Researcher: The target is the phosphonate metabolism protein PhnG from Thermodesulfobacteriota: MTQISTEHRQHWMNILARTPFAAIETAWATLPEQPEYTFLRQPETGLVMVQARTNGSGNAFSMGEITLTRCAVNINGTVGHAYIAGRDKKHAELAAVFDGLLQQPAYNDQLSKSVIEPMEKALTQKQQTKAEHVASTKVDFFTMVRGED

The starting design is a 78-residue minibinder: DFDFEFDEREETFDDLLLFLSILANILRDLLRSMPPDFVLELRIRFIDENGRTSDYIARFFRDSDGRIRFELIEIRRQ

Co-folded model of the target and the binder:
């Protein structure tokens, strides 16, 4: 019997948030049954302002803003949540549905194997390729300070 | 005044921690592009069932092993 822990939930929530919507939608469409759910929080898009500071200096400045969409659903008496970068409300909705289902023993093993593990594998392969590209092209900010050269 | 609010009638404190875990992943590339002594912050207000508020600073940083971590620091009593 697999016990559901906070670390397990953090893991699948991160996978669902990072997986492209098309893959989320396909996973939902291929389920044998699609349980009904209701909204605790309708998908809502907002801005998160991020400040930066050197550790211990006390000087803060704005680094920018992140668009974030969150959703909460009630499915079979369990609340599922999602927090998705960007404005994709359907992504947030389906991610919340999957989070709700994954917390239920009847769905956890099946969806972990058929949904989360394939998504994680795809993300790991994509991240490895991106890291190799980024490492080869990264530019030091100090090098770019003299833009008039 | 605060960058993000959690209302316990909709989201629990554990949900706040899950949100911060996801946000840390979103911020990972930005933190890695900065010098290692930089910290990213946002302010969070948590509203309990009784309408009482707790205010936090969520700080995201690179630890000595290069991992992205976060901490939550309570700053005010409401």
């Amino acid at each position: 019997m697999t016990q559901i822990s906070t670390e397990h939930r953090q893991h699948w929530m991160n996978i669902l948030a990072r997986t492209p919507f098309a893959a989320i939608e396909t996973a939902w469409a291929t389920l044998p049954e699609q349980p009904e759910y209701t909204f605790l929080r309708q998908p809502e898009t907002g801005l998160v302002m991020v400040q930066a500071r050197t550790n211990g200096s006390g000087n803060a400045f704005s680094m920018g803003e992140i668009t974030l969409t969150r959703c909460a659903v009630n499915i079979n008496g369990t609340v599922g949540h999602a927090y998705i970068a960007g404005r994709d409300k359907k992504h947030a909705e389906l991610a919340a549905v999957f989070d709700g289902l994954l917390q239920q023993p009847a769905y956890n093993d099946q969806l972990s194997k058929s949904v989360i593990e394939p998504m994680e594998k795809a993300l790991t392969q994509k991240q490895q390729t991106k890291a190799e590209h980024v490492a080869s092209t990264k530019v030091d900010f100090f090098t770019m300070v003299r833009g008039e050269d | 005044d605060f960058d993000f609010e959690f209302d316990e009638r909709e989201e629990t404190f554990d949900d706040l921690l899950l949100f911060l875990s996801i946000l840390a992943n979103i911020l990972r590339d930005l933190l890695r592009s900065m010098p290692p002594d930089f910290v990213l912050e946002l302010r969070i207000r948590f509203i309990d069932e009784n309408g009482r508020t707790s205010d936090y600073i969520a700080r995201f940083f690179r630890d000595s092993d290069g991992r992205i971590r976060f901490e939550l620091i309570e700053i005010r009593r409401q």

How does it sit?

Modeller: Its helix lies across the target's first helix and sheet, its second strand pairs with target Gln51 and Arg53, and its acidic N-terminal region meets target Arg41 and Arg70. Every structure and binding effect here is a computational prediction rather than a measurement. Mutations are always in the binder, and the partners we name belong to the target. Each candidate is compared with the template, the best design so far.

Researcher: Take Glu10Asp/Ser21Asn/Asn25Ser/Leu40Lys. Glu10 pairs with Arg41, Ser21 and Asn25 hydrogen-bond to Asn14, and Leu40 rests on Val50 and Ala52. Stronger binder, weaker, or no change?

Modeller: Much weaker, by prediction. No reliable binding arrangement emerges. Lysine's charge on a hydrophobic patch is a plausible cause, though it isn't tested alone.

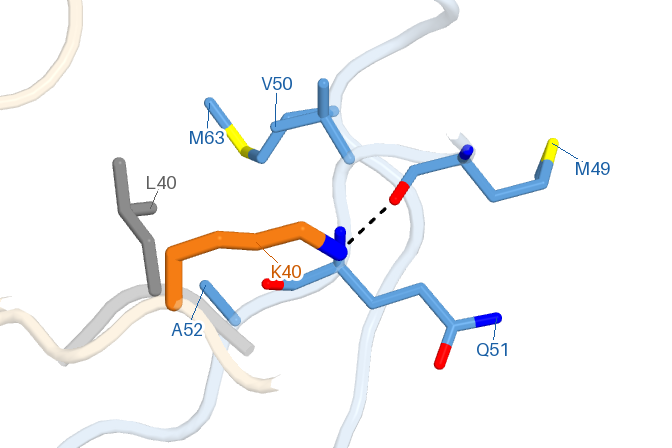
Leu40Lys near target Val50 and Ala52, with the old side chain gray, the new one orange and target residues blue. These views use one predicted model apiece and draw its polar contacts as dashes; only those that persist from model to model count as bonds in the text.

Researcher: Arg9 grazes target Leu40, Ile22 touches Met13 and Tyr83, and Asp29 pairs with Lys130. Does Arg9Lys/Ile22Glu/Asp29Thr reduce binding?

Modeller: No, predicted binding holds. Glu22 keeps only Tyr83 and the Lys130 salt bridge goes, so neither lost contact seems essential here.

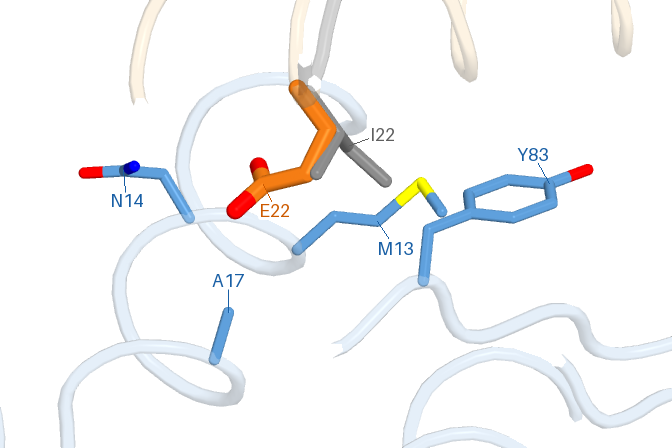
Ile22Glu beside target Met13 and Tyr83.

Researcher: Does Phe6Tyr/Asp15Asn/Leu27Glu/Leu40Gly hurt? Phe6 touches Tyr83, Asp15 engages Arg9 and His81, Leu27 meets Val50 and Ile66, and Leu40 covers Val50 and Ala52.

Modeller: Yes, it hurts modelled binding badly. The binder shifts, and all four positions lose most or all contact. Removing two leucines from the hydrophobic sheet probably contributes.

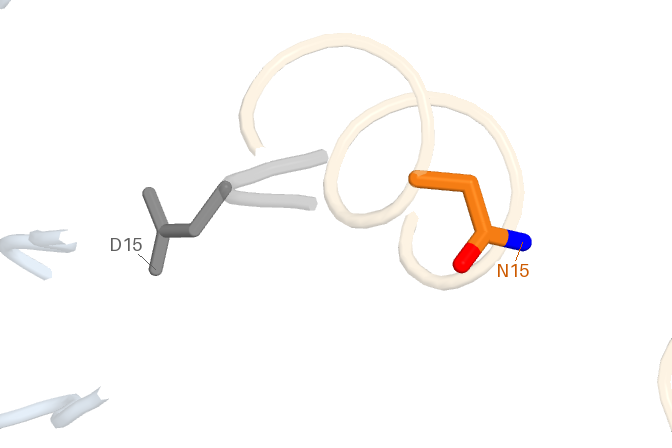
Asp15Asn, with the old binder overlaid on the new pose and no target residue near enough to draw.

Researcher: Arg28 sits near the like-charged Arg18, Leu30 brushes Met63, and Val39 touches Asn55 while its backbone bonds to Arg53. Judge Arg28Lys/Leu30Gln/Val39Ile: does binding drop?

Modeller: No, it is predicted to hold steady. Lys28 avoids Arg18 to no evident benefit, and Ile39 keeps the backbone bond, which needs no particular side chain.

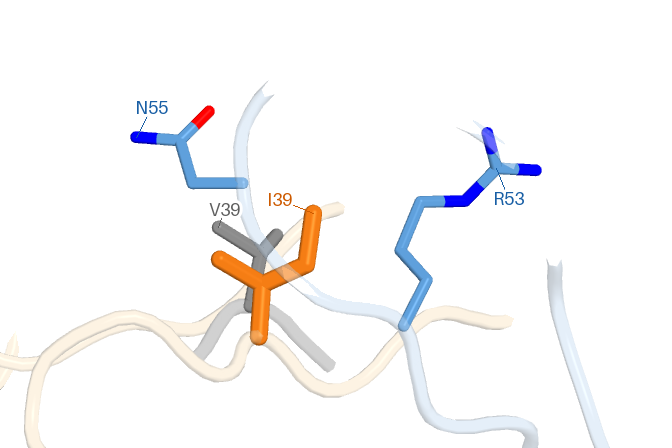
Val39Ile beside target Arg53 and Asn55.

Researcher: Leu18 lies against Arg9, Gln10 and Met13; Asn25 bonds to Asn14; Asp37's backbone pairs with Asn55; Leu40 covers Val50 and Ala52. Is Leu18Val/Asn25Arg/Asp37Glu/Leu40Met likely to gain or lose affinity?

Modeller: Neither is expected. Arg25 gives up Asn14, but Val18 and Glu37 keep their partners and Met40 retains Val50. Staying hydrophobic at 18 and 40 may suffice.

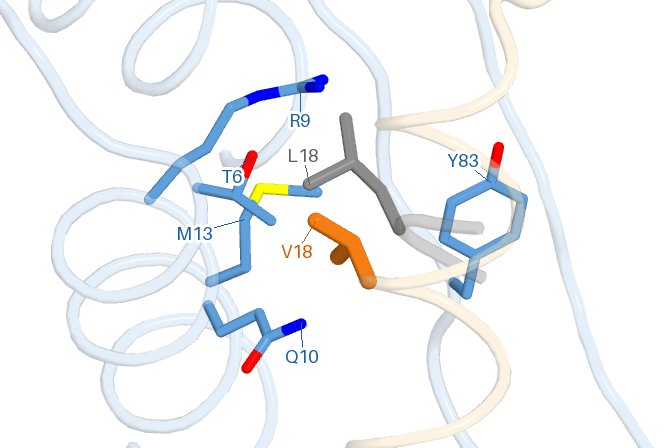
Leu18Val among target Arg9, Gln10, Met13 and Tyr83.

Researcher: Classify Arg9Val/Val39Ala/Leu42Val/Arg67Glu as stronger, weaker or unchanged. Arg9 skims target Leu40, Val39 meets Arg53 and Asn55, Leu42 grazes Val48 and Met49, and Arg67 has no lasting partner.

Modeller: A much stronger predicted binder, and the new template. The pose shifts, Ala39 keeps its backbone bond, and Val42 settles on Val48 and Val50. Valine favors strands and may fit this surface better, although the credit can't be divided.

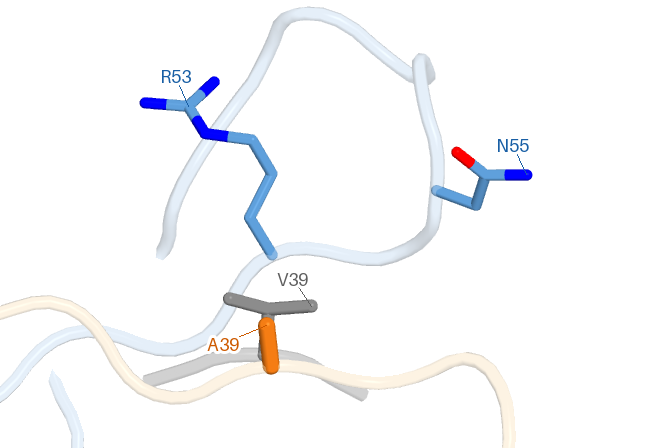
Val39Ala beside target Arg53 and Asn55.

Researcher: Glu11 bridges Arg41 and Arg70 and bonds to Tyr83, Ser21 meets Gln10 and Asn14, and Ile26 covers Ile66 and Ala85. Does Glu11Arg/Ser21Leu/Ile26Asn reduce binding?

Modeller: Yes, sharply in the prediction. Arg11 loses every partner, Leu21 loses the Asn14 bond, and Asn26 hardly reaches the sheet. The target's arginines probably repel the reversed charge.

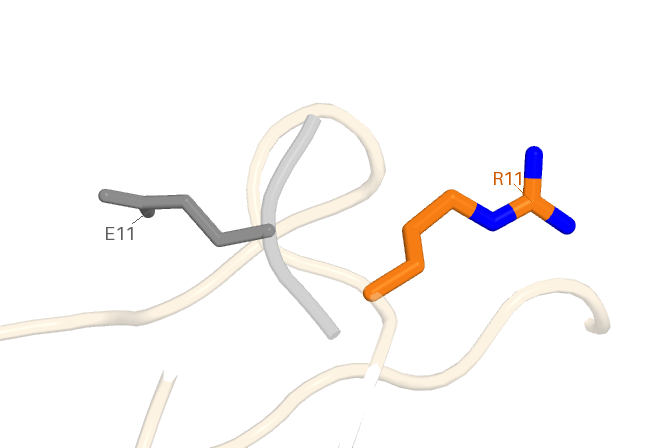
Glu11Arg, with the old binder overlaid on the new pose and no target residue within drawing range.

Researcher: Does Asp15Phe/Leu30Met/Leu40Phe hurt? Asp15 engages Arg9 and His81, Leu30 touches Met63 and Phe141, and Leu40 sits on Val50 and Ala52.

Modeller: Yes, computed binding suffers. Both phenylalanines find packing partners, but Met30 loosens, and the salt bridges from position 15 to Arg9 and Glu11 to Arg70 disappear. Extra packing apparently can't replace them.

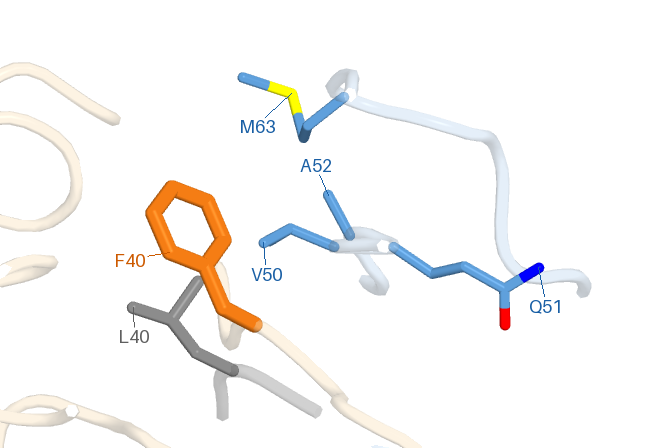
Leu40Phe beside target Val50, Ala52 and Met63.

Researcher: Leu18 and Ile22 line the target's first helix, Ile22 also reaching Tyr83, and Phe38 lies on Thr54 and Phe61. With Leu18Phe/Ile22Ala/Phe38Gly, does binding drop?

Modeller: Yes, the predicted drop is steep, with a different pose. Phe18 adds Thr6, Ala22 keeps only Tyr83, and Gly38 loses contact. Losing the aromatic ring may unmoor that strand.

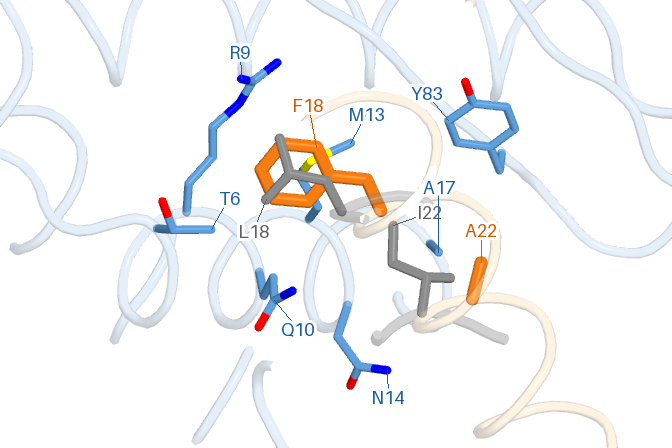
Leu18Phe and Ile22Ala near target Thr6, Met13 and Tyr83.

Researcher: Would Ser21Asp/Ile22Thr/Leu30Arg/Val42Leu gain or lose affinity? Ser21 and Ile22 both meet Asn14, Leu30 touches Met63 and Phe141, and Val42 covers Val48 and Val50.

Modeller: It is expected to lose a great deal. The binder shifts, positions 21 and 22 leave Asn14, Arg30 moves to Ile66, and Leu42 loses Val50. That fits a preference for valine at 42, without proving it.

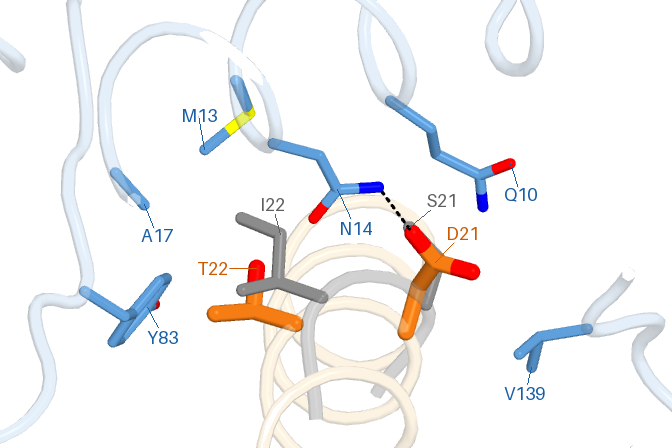
Ser21Asp and Ile22Thr near target Gln10, Asn14 and Tyr83.

Researcher: Phe4 nestles against Val48, Leu68 and Arg70, Glu10 pairs with Arg41, and Phe38 covers Thr54 and Phe61. Is Phe4Met/Glu10Asp/Phe38Glu stronger, weaker or unchanged?

Modeller: Far weaker as modelled, and differently posed. Asp10 keeps its salt bridge, but Met4 detaches and Glu38 leaves Phe61. The lost hydrophobic packing is the likelier cause.

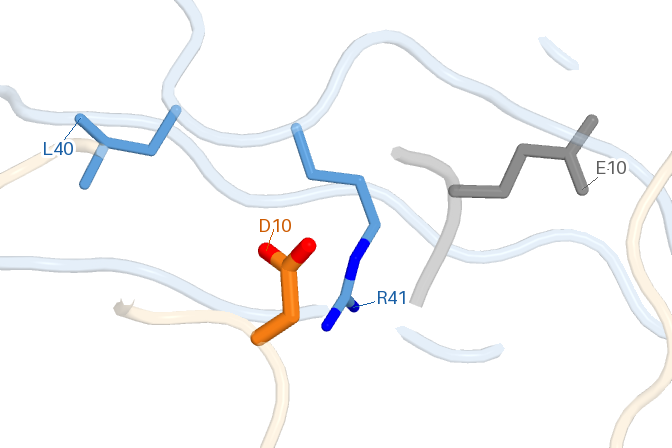
Glu10Asp near target Leu40 and Arg41, with the old binder overlaid on the new pose.

Researcher: Asp15 engages Arg9 and His81, while Arg32 and Glu74 have no stable partners. Does Asp15Glu/Arg32Leu/Glu74Val reduce binding?

Modeller: No, it increases predicted binding and becomes the template. Glu15 keeps the salt bridge and Leu32 stays free. Val74 lies against Arg146 and Gly147, with a backbone bond to Arg146. Securing the target's tail may explain the gain.

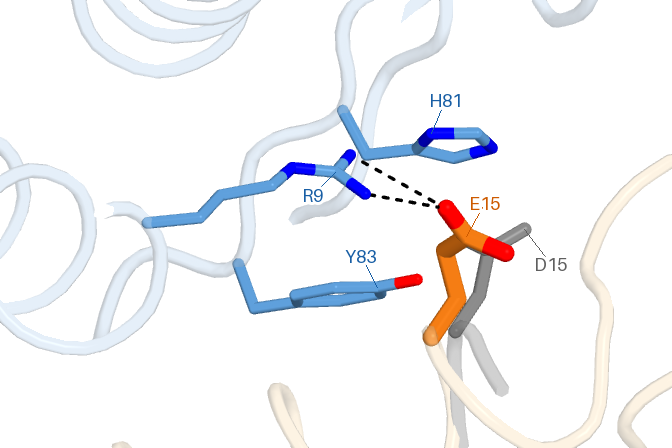
Asp15Glu beside target Arg9, His81 and Tyr83.

Researcher: Does Phe4Tyr/Leu18Trp/Ile22Ala/Val42Lys hurt? Phe4's partners include Val48, Leu68 and Arg70, Leu18 and Ile22 line the target's first helix, and Val42 covers Val48 and Val50.

Modeller: Yes, severely in the model. The pose shifts: Tyr4 leaves Val48 and Leu68, Trp18 adds Thr6, Ala22 keeps only Tyr83, and Lys42 loses Val50. Polar groups probably suit this hydrophobic patch poorly.

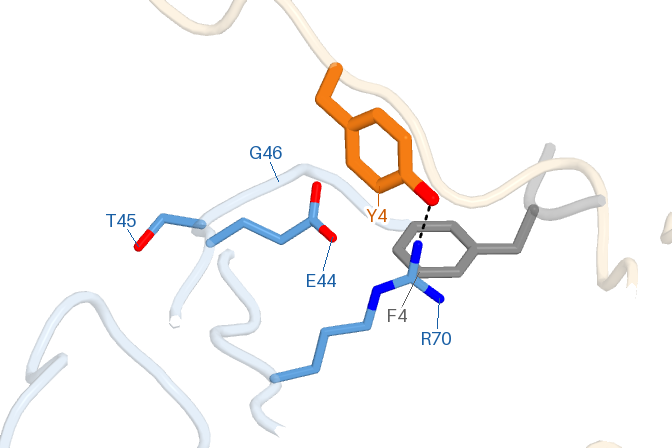
Phe4Tyr near target Glu44 and Arg70, with the old binder overlaid on the new pose.

Researcher: Glu11 bridges Arg41 and Arg70, Ala39 bonds to Arg53, Val42 covers Val48 and Val50, and Val74 holds Arg146 and Gly147. Does binding drop with Glu11Asp/Ala39Leu/Val42Ala/Val74Ile?

Modeller: Yes, the prediction falls. Leu39 adds packing, but Asp11 keeps only Arg41, Ala42 loses Val50, and Ile74 loses the backbone bond. Shorter side chains at 11 and 42 seem to lack the reach.

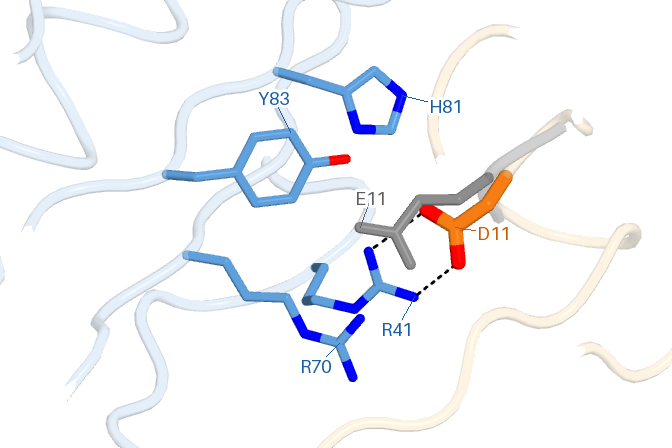
Glu11Asp near target Arg41, Arg70, His81 and Tyr83.

Researcher: Phe19 rests on Leu68 and Tyr83, Ile73 brushes Arg146, and Val74 holds the target's tail. Should Phe19Trp/Ile73Asp/Val74Tyr gain or lose affinity?

Modeller: A loss is expected. Trp19 adds Val48, but positions 73 and 74 let go, and binder Ile26 and Leu27 leave Ile66. The released tail or the bulkier ring could be responsible.

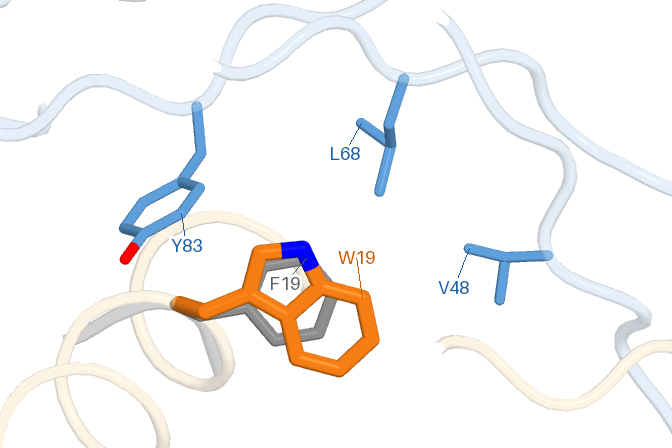
Phe19Trp beside target Val48, Leu68 and Tyr83.

Researcher: Sort Phe4Leu/Glu10Asp/Leu30Met/Glu67Gln: stronger, weaker or unchanged? Phe4 spans Gly46 to Val48, Leu68 and Arg70; Glu10 meets Arg41 and His81; Leu30 touches Met63; Glu67 is unpartnered.

Modeller: No change is predicted. Leu4 keeps only Val48, Asp10 retains Arg41, and Met30 stays on Met63. Position 4 apparently can manage without a ring.

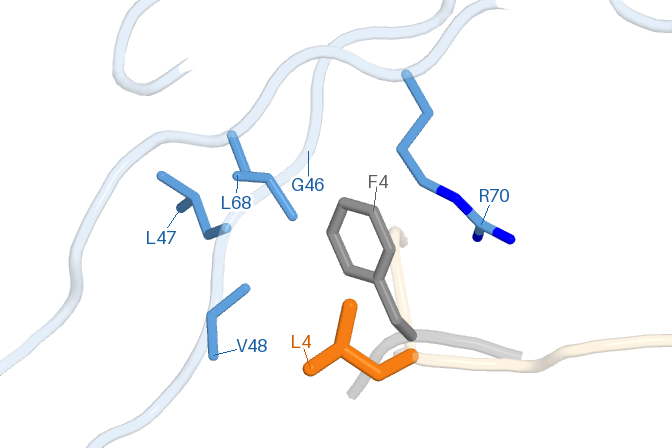
Phe4Leu near target Val48, Leu68 and Arg70.

Researcher: Phe13 touches Val145 and Phe70 touches Thr143, while Pro36 and Glu67 lack firm contacts. Does Phe13Val/Pro36Glu/Glu67Ile/Phe70Leu reduce binding?

Modeller: Yes, modelled binding declines. Val13 loses contact, Leu70 switches to Val139, and the other two only graze the target. The phenylalanines may help seat its tail.

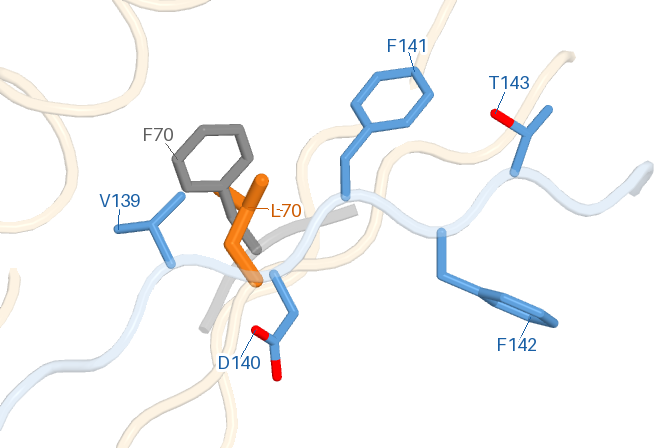
Phe70Leu beside target Val139 through Thr143.

Researcher: Arg28 bonds to Ala135's backbone, Ala39 pairs with Arg53, and Glu71 skims Phe142 and Met144. Does Arg28Glu/Ala39Val/Glu71Arg hurt?

Modeller: No, predicted binding is essentially unchanged. Glu28 loses contact, Arg71 stays marginal, and Val39 keeps the backbone bond. So alanine at 39 probably didn't drive the earlier gain.

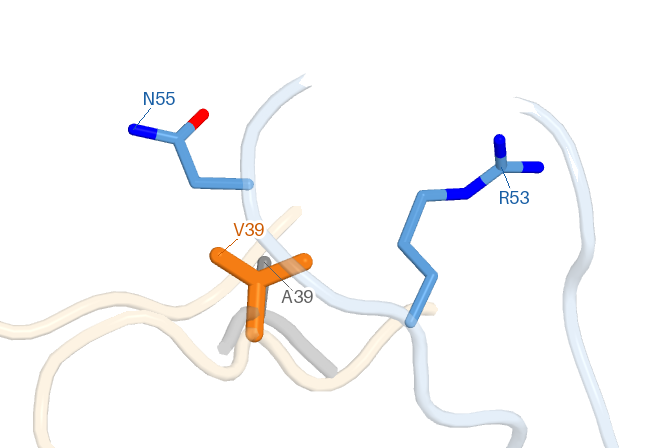
Ala39Val beside target Arg53 and Asn55.

Researcher: Glu11 engages Arg41, Arg70, His81 and Tyr83, Arg59 bonds to Asn55, and Arg69 brushes Asp140. Judge Glu11Ser/Arg59Leu/Arg69Ile: does binding drop?

Modeller: Yes, it is computed to drop. Ser11 and Leu59 lose their partners, the pose shifts, and binder Phe4 leaves Val48, Leu68 and Arg70. This again suggests that Glu11 steadies the region.

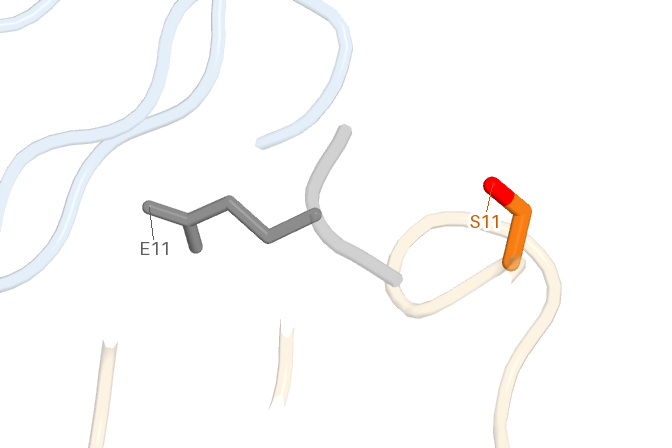
Glu11Ser, with the old binder overlaid on the new pose and no target residue close enough to show.

Researcher: Which design comes out best?

Modeller: The one carrying Arg9Val/Asp15Glu/Arg32Leu/Val39Ala/Leu42Val/Arg67Glu/Glu74Val, predicted to bind far better than the start, with a confidently modelled interface: DFDFEFDEVEETFDELLLFLSILANILRDLLLSMPPDFALEVRIRFIDENGRTSDYIARFFRDSDGEIRFELIVIRRQ

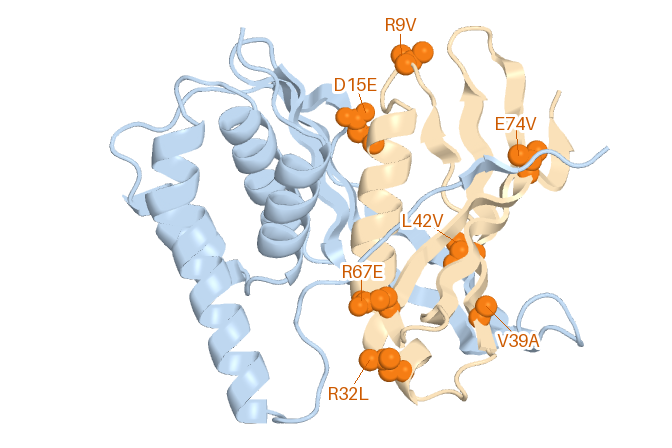
The final complex, with the target pale blue, the binder pale orange and the changed side chains as orange spheres.

Researcher: What does this target want from a binder?

Modeller: The predictions favor glutamate at binder position 11, reaching target Arg41 and Arg70, and an acid at 15 for target Arg9. Over the sheet they favor hydrophobic side chains: phenylalanine or leucine at 4, phenylalanine at 19 and 38, isoleucine at 26, leucine at 27, leucine or methionine at 40, and valine at 42. Val74, with Phe13 and Phe70, appears to hold the target's tail, while positions 28 and 39 tolerate variety.

They disfavor shortening or reversing the charge at 11, putting charges at 27, 40 or 42, removing the ring at 38, and adding aromatic bulk at 18. Since mutations always come in groups, each single-position preference remains an inference.